# Side-chain choices for a minibinder against S-adenosylmethionine decarboxylase

An exposed β-strand beside a helix poses a mixed chemical problem. The strand offers backbone hydrogen bonds, while the nearby nonpolar surface lies among acidic and basic side chains that are costly to strip of water. A binder has to cover the one while accommodating the others. Here the site belongs to the S-adenosylmethionine decarboxylase proenzyme from Enterocloster, and its partner is a 64-residue minibinder.

Target sequence: MTGKETDIAEARQLIVDLYGCRTSCIDDVDSIKNVIHMVCQCIGAGIVEECYHKFSPMGISAVAVITTSHISIHTWPEYGYAAVDIFSCQEDIPGEICRLLTESLKAEQAETRLIKRALNRAKEDVHG

Starting binder: RPFYLTDEQMDALMRNDGRAEELAAEFAREAEEDEEAGKREGVLLVTSVRGDEDERTVTYRIAQ

Predicted complex (target, then binder):
């Protein structure tokens, strides 16, 4: 698809650090799976592959390959902390997703950044 | 200093490359004029905005 890189929104990574999360929300695999599925529904992405690992004595790492790239969630229930990455080639993510994550994980506070990735540089213009 | 944002305003703040502080001030003024801003469900309470047009960090909580 030779014109796709100029027609596609920039690849962007939404980073959300969630603090004061309820332990039961971030140390339960089914809870984390539900959150990932809700995010996918919110952004209109399908899940291609997903992997969930529960650590001992606590903590979860979750990664889902989605149709627009990936979602990952890593939790430290001992600190009430969850780290979320959403890598997407769409621009329609931040506000609703931030609220969804914060409400679903019962976080007291969150910190978020939207980072542009170097897709434009990688595309290189058709110039020579 | 904290101010309330809707999801759409949060999107605008996060994606604004050049004038995030000015945009945040504009939204804060709008929220002050709206007596219902802090009473609406699902409103974000932004407590800090820092960084520049290349990377902006927003600290927030769910308003209650």
């Amino acid at each position: 698809m030779t014109g796709k890189e100029t027609d596609i929104a920039e690849a962007r990574q939404l980073i959300v650090d969630l603090y004061g999360c309820r332990t039961s929300c971030i140390d339960d695999v089914d809870s984390i799976k539900n959150v990932i599925h809700m995010v996918c529904q919110c952004i209109g992405a399908g899940i291609v592959e997903e992997c969930y690992h529960k650590f001992s004595p606590m903590g979860i790492s979750a990664v889902a390959v989605i149709t627009t790239s990936h979602i990952s969630i890593h939790t430290w229930p001992e600190y009430g902390y969850a780290a979320v990455d959403i890598f997407s080639c769409q621009e329609d993510i931040p506000g609703e997703i931030c609220r969804l994550l914060t409400e679903s994980l019962k976080a007291e506070q969150a910190e978020t950044r939207l980072i542009k990735r170097a897709l434009n540089r990688a595309k290189e213009d058709v110039h020579g | 200093r904290p101010f309330y944002l809707t999801d759409e305003q949060m999107d605008a703040l996060m994606r604004n490359d050049g004038r995030a502080e000015e945009l945040a001030a504009e939204f804060a003024r709008e929220a002050e004029e709206d007596e219902e801003a802090g009473k609406r469900e699902g409103v974000l309470l932004v407590t800090s905005v820092r960084g520049d047009e290349d990377e902006r960090t927003v600290t927030y909580r769910i308003a209650q």

All structures and binding changes below come from a computer model's assessment of each interface, and none is measured.

At the start, the binder's third strand pairs with the target strand around A110 and T112. Its first helix lies against target P94, G95, E96 and R99, and its second strand also reaches target R99. Each mutant is made from, and compared with, the best design so far, called the incumbent.

## T59W

Predicted affinity decreases with T59W, in the binder's third strand. Threonine rests against target Q109 and hydrogen-bonds to target E111. Tryptophan touches target Y19 and E111 but gives up the hydrogen bond.

A small, β-branched residue suits a strand, and its hydroxyl suits a neighboring carboxylate, so the bulky ring is probably a poor trade. The starting design remains the incumbent.

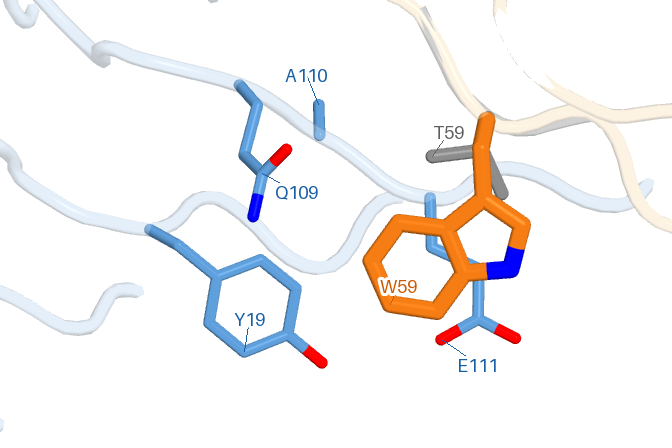
Binder T59W beside target Y19, Q109 and E111, with the old side chain in gray, the new one in orange and target residues in blue. Throughout, dashed lines are the polar contacts of just the one model drawn; some don't hold up in repeat predictions, and the text doesn't count them.

## D17M+V58I+I62P

This triple mutant is predicted to bind far better. In a binder loop, D17 exchanges its salt bridge to target K116 for methionine packing against target L114 and K116. In the third strand, I58 keeps the backbone hydrogen bond to target T112 and adds packing against that residue. P62 only grazes the target, whereas isoleucine lies against target R99, T102 and E103.

The first helix also adjusts: binder M10 reaches target C98, and binder M14 trades target T112 and R113 for L14 and I93. Better nonpolar burial is a plausible cause, though no single replacement can take the credit. All three are carried forward.

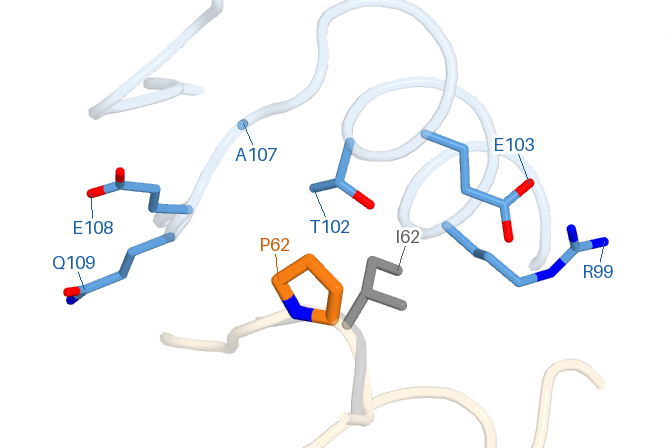
Binder I62P with target R99, T102, E103, A107 and E108.

## D11T+L44F

Together, D11T and L44F are predicted to boost binding. In the first helix, threonine preserves the hydrogen bond that the incumbent's aspartate makes to the backbone of target G95. In the second strand, phenylalanine keeps leucine's contact with target R99 and extends to C98.

The ring may cover the target helix more fully, while threonine supplies the same hydrogen bond without a charge to desolvate. Their contributions cannot be separated, and both enter the incumbent.

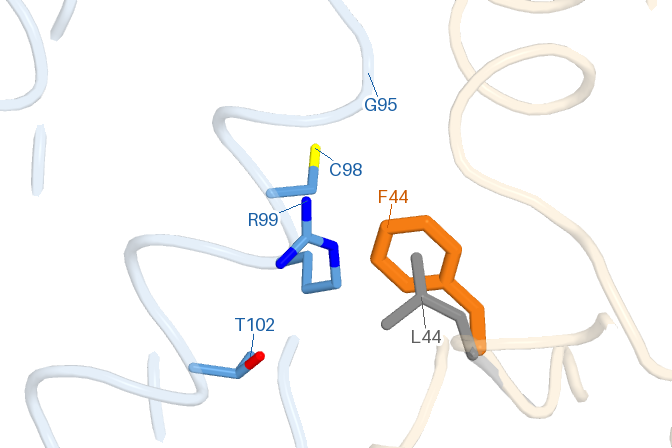
Binder L44F beside target G95, C98, R99 and T102.

## R15M+E53K+E55R

Predicted affinity decreases sharply with these replacements. On the first helix, M15 touches target R12 and P94 but forfeits arginine's salt bridge to target D92. Binder loop residue 53 loses its backbone hydrogen bond to target K116 and finds no lasting partner. On the third strand, R55 leaves target I115 and puts a positive charge near target R113.

Reversing two negative charges beside a basic stretch of the target probably compounds the loss of the salt bridge. The incumbent stands.

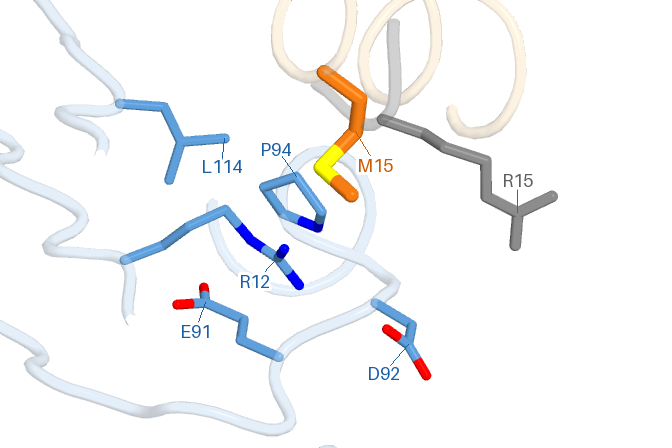
Binder R15M with target R12, D92 and P94.

## E55F

On its own, E55F is predicted to diminish binding greatly. Phenylalanine lies against target I115 just as glutamate does, so the local packing does not explain the drop. Elsewhere, despite some added strand packing, binder M14 loses target L114, binder R50 loses its salt bridge to target E111, and binder Y60 loses its hydrogen bond to target T112.

Both arginine and phenylalanine remove an acid from the neighborhood of target R113, which suggests that the negative charge matters. E55 stays.

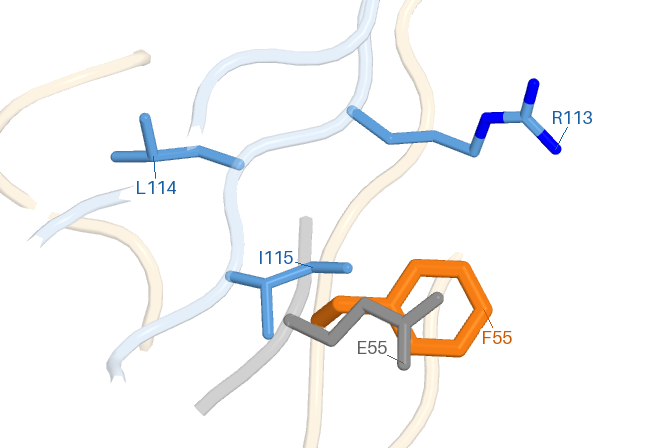
Binder E55F alongside target R113, L114 and I115.

## R56L

The R56L mutant is predicted to bind better. Either residue at this third-strand position pairs with target L114 through the backbone. Binder M10 regains a contact with target C98, while binder R50 and T59 lose their polar links to target E111.

These contacts offer no clear explanation. Removing a positive charge near the target's basic residues may help, as may placing a nonpolar side chain near its L114. The mutant becomes the incumbent.

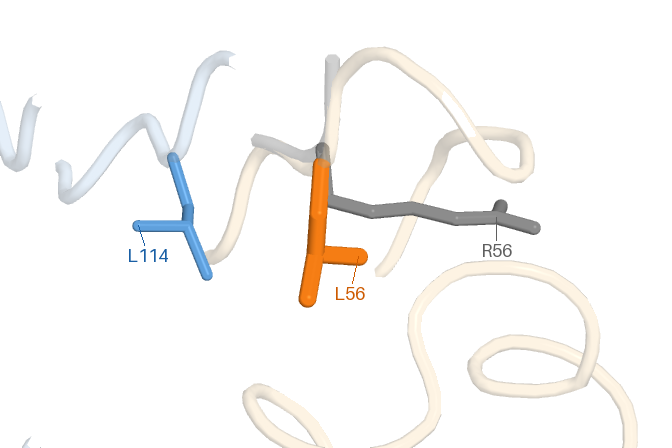
Binder R56L next to target L114.

## M14D+F44G

Combining M14D with F44G decreases predicted affinity. Binder D14 forms a salt bridge with target R12 and still touches L114, but lacks methionine's contact with target I93. Glycine has no side chain to replace the ring against target C98 and R99, and binder D7 and M10 also lose packing on that helix.

New salt bridges, including one from binder E41 to target R99, apparently fail to make up for the lost nonpolar surface. Neither replacement is kept.

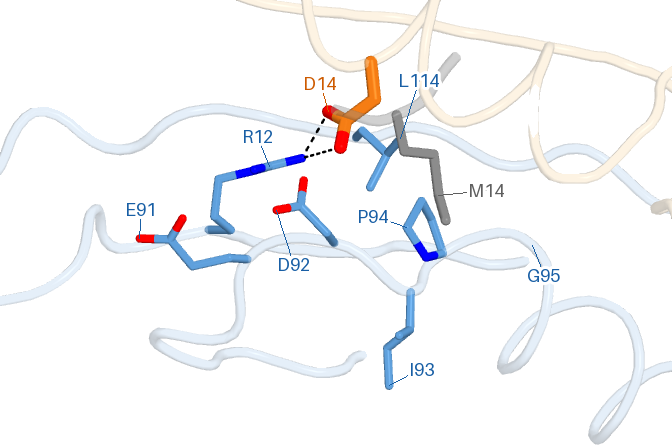
Binder M14D among target R12, I93, P94 and L114.

## D7S+F44V

This pair is predicted to bind worse than the incumbent. On the first helix, D7 forms a salt bridge with target R99, at the price of sitting near the like charge of target E96. Serine hydrogen-bonds to E96 instead and gives up the bridge. Meanwhile, the short V44 scarcely reaches target C98 and R99.

Either loss could weaken the hold on the target helix, and the incumbent is unchanged.

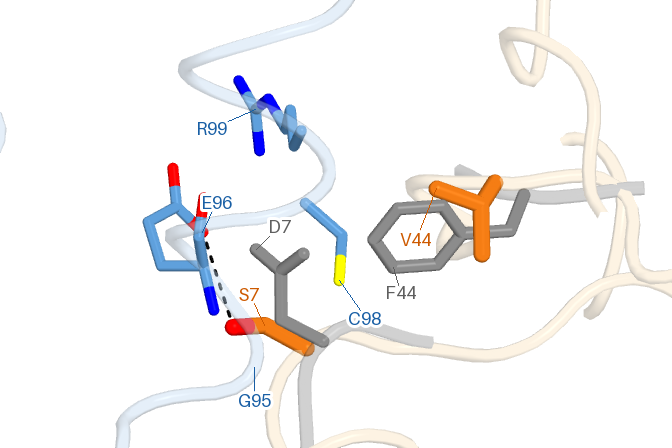
Binder D7S+F44V with target G95, E96, C98 and R99.

## D7H+T57S

D7H+T57S is predicted to diminish binding. Histidine only brushes target G95, E96 and R99, with no salt bridge. On the third strand, serine gains a hydrogen bond to target E111 but loses threonine's packing against target E111 and R113.

Binder F44 is intact here, so the result fits a useful role for D7, although the missing threonine methyl group could also be responsible. Both replacements are set aside.

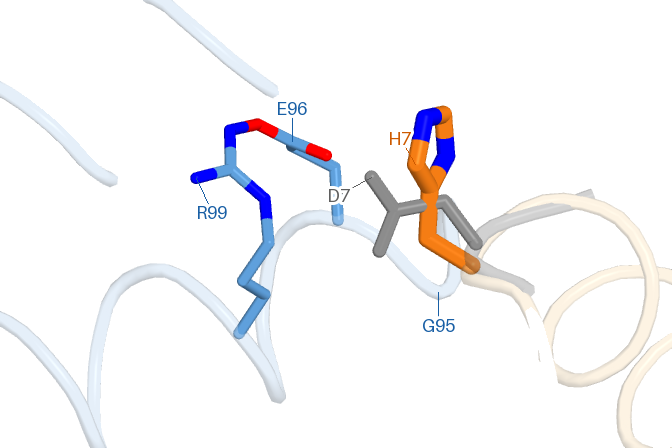
Binder D7H near target G95, E96 and R99.

## Y60M

Predicted affinity decreases steeply with Y60M. From the third strand, tyrosine fits against target C98, A110 and T112 and hydrogen-bonds to T112. Methionine retains the backbone pairing with target A110, but its side chain meets only C98.

This single replacement isolates the position's importance. A rigid ring with a polar tip seems to span the target's helix and strand in a way that a flexible thioether cannot. Y60 is retained.

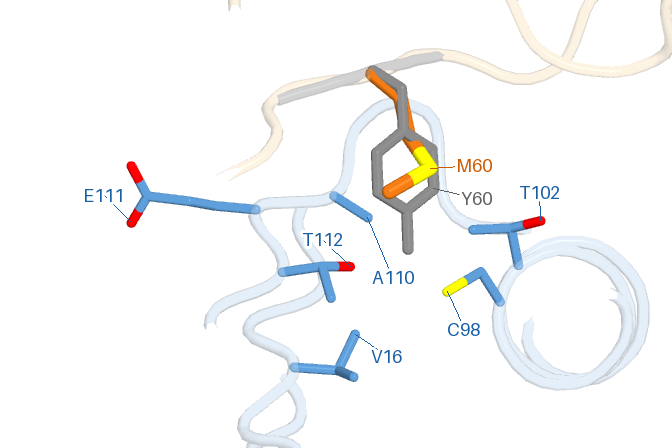
Binder Y60M amid target V16, C98, T102, A110 and T112.

## D7E+F44L

With D7E+F44L, the design is predicted to bind worse. Glutamate reproduces aspartate's contacts, including the salt bridge to target R99 and the proximity to E96. Leucine still meets target R99 but no longer reaches C98.

The contacts point toward the lost ring as the cause, although a longer, more flexible acid may carry its own cost. The incumbent holds.

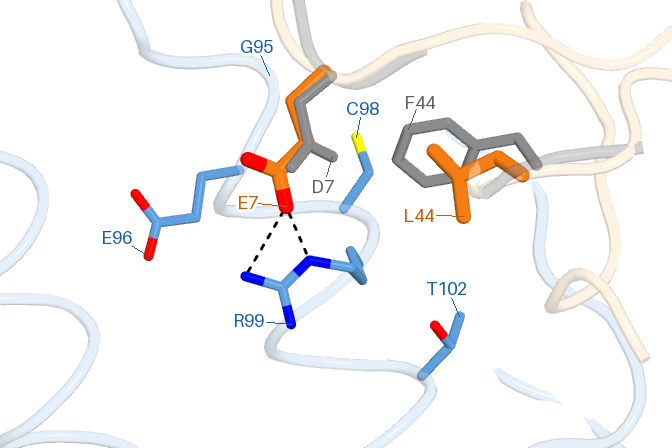
Binder D7E+F44L beside target E96, C98, R99 and T102.

## T11N+M14Y+D54M

These three replacements decrease predicted affinity. Binder N11 keeps the hydrogen bond to target G95 and adds contact with P94. In the binder loop, M54 keeps the backbone pairing with target K116 and also leans against it. Binder Y14 retains target L114 and reaches L14, G95 and C98, but loses methionine's links to target R12 and I93.

Binder Y14 also hydrogen-bonds to target T112, while binder Y60 loses its own bond there. The two tyrosines may compete for one niche, so added contacts need not mean a better fit. The mutant is dropped.

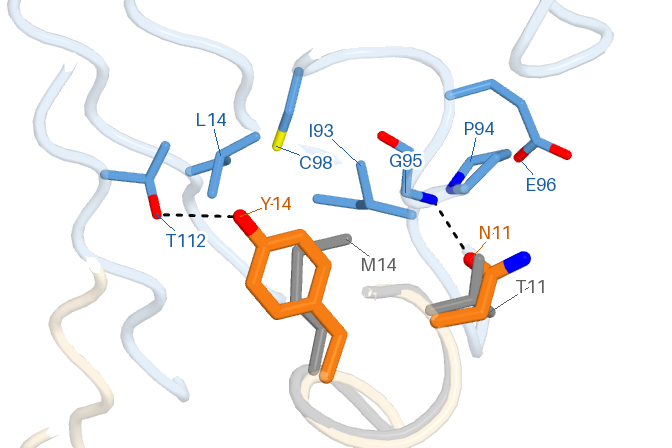
Binder M14Y+T11N with target L14, I93, P94, G95, C98 and T112.

## F44L+E55Q+Y60E

This combination is predicted to bind far worse. The mutant cannot be placed reliably on the target, so its contacts are unknown.

It removes both binder rings that meet target C98, neutralizes binder E55, and puts a carboxylate where tyrosine occupies a largely nonpolar space. Any of these could contribute, and none is carried forward.

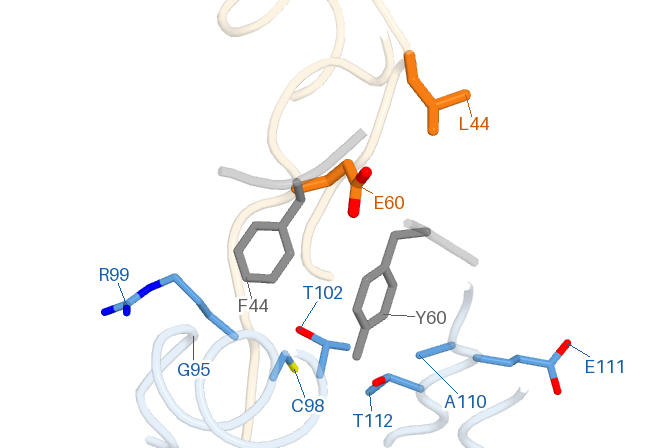
Binder Y60E+F44L, laid onto the incumbent's pose, with target C98, R99, A110 and T112.

## F44L+R61P

A large decrease in predicted affinity follows F44L+R61P. Leucine makes only glancing contact with target C98 and R99. On the third strand, arginine's packing against target Q109 gives way to a faint proline contact with E108 and Q109.

Proline lacks an amide hydrogen and restricts the backbone, so it may distort the strand next to binder Y60. That would explain a larger drop than with D7E+F44L, but R61P is not tested alone. The incumbent stays.

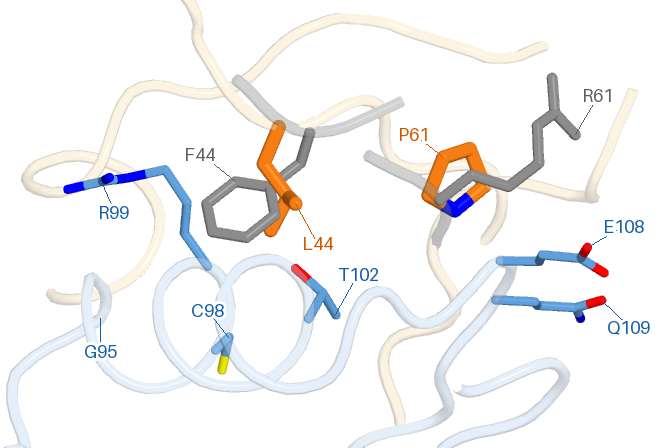
Binder F44L+R61P with target C98, R99, E108 and Q109.

## M17P

Predicted affinity is essentially unchanged by M17P. In the incumbent, methionine touches target L114, while proline touches target K116 instead.

This loop apparently tolerates a constrained backbone, with one packing contact standing in for another. With no clear gain, M17 is kept.

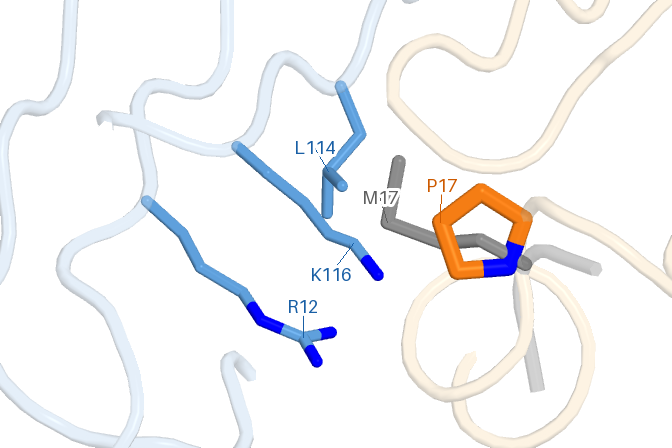
Binder M17P near target R12, L114 and K116.

## M17R+Y60F

M17R+Y60F is predicted to diminish binding. Binder R17 still touches target L114 and forms a salt bridge with target E10, but approaches the positive charge of target R12. Binder F60 preserves the ring's packing and the backbone pairing, and adds target T102, yet has no hydroxyl to bond with target T112.

Charge repulsion, the missing hydroxyl or both could account for the result. Neither replacement is adopted.

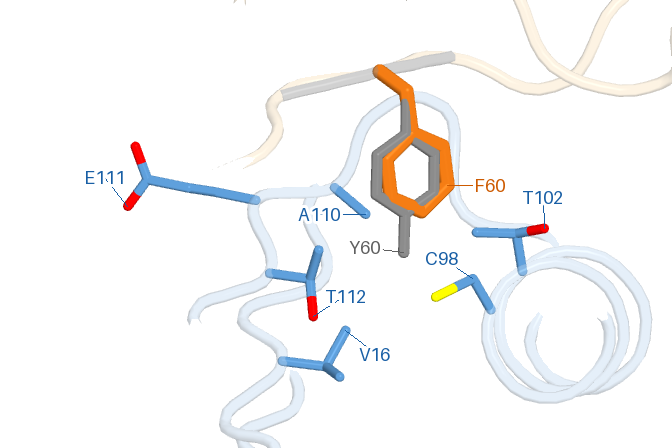
Binder Y60F among target C98, T102, A110 and T112.

## D11T+D17M+L44F+R56L+V58I+I62P

The best design of the series is the incumbent established by R56L. It carries these six replacements, has a confidently modelled interface, and is predicted to bind far better than the start.

Final binder: RPFYLTDEQMTALMRNMGRAEELAAEFAREAEEDEEAGKREGVFLVTSVRGDEDELTITYRPAQ

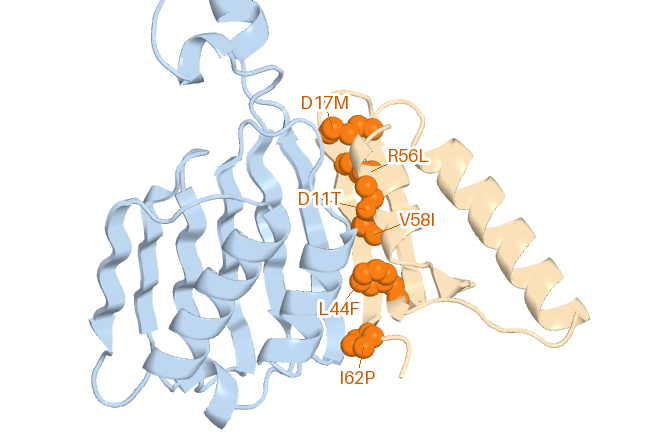
The whole final complex, with the target in pale blue, the binder in pale orange and side chains that differ from the start as orange spheres.

## What this target wants from a binder

The predictions favor a backbone that pairs with the target strand, with binder positions 54, 56, 58 and 60 facing target K116, L114, T112 and A110. Tyrosine at 60 is strongly preferred to methionine, and leucine at 56 is preferred to arginine. Phenylalanine at 44 and methionines at 10 and 14 cover the surface around target C98, I93 and L114. The support for binder F44 and M14 comes only from combined replacements, and M10 is never varied.

Around this center, the predictions favor keeping glutamate at binder position 55. Less directly, they support aspartate at 7 for target R99, arginine at 15 for target D92, and threonine at 11 and 57. Loop position 17 accepts either methionine or proline.

The changes to avoid, on the same computed evidence, are shrinking the rings at binder positions 44 and 60, putting tryptophan at 59, and probably adding positive charge opposite target R113 and K116. Proline depends on its setting: it appears tolerated at 62, but is suspect at 61, directly beside the paired stretch of strand.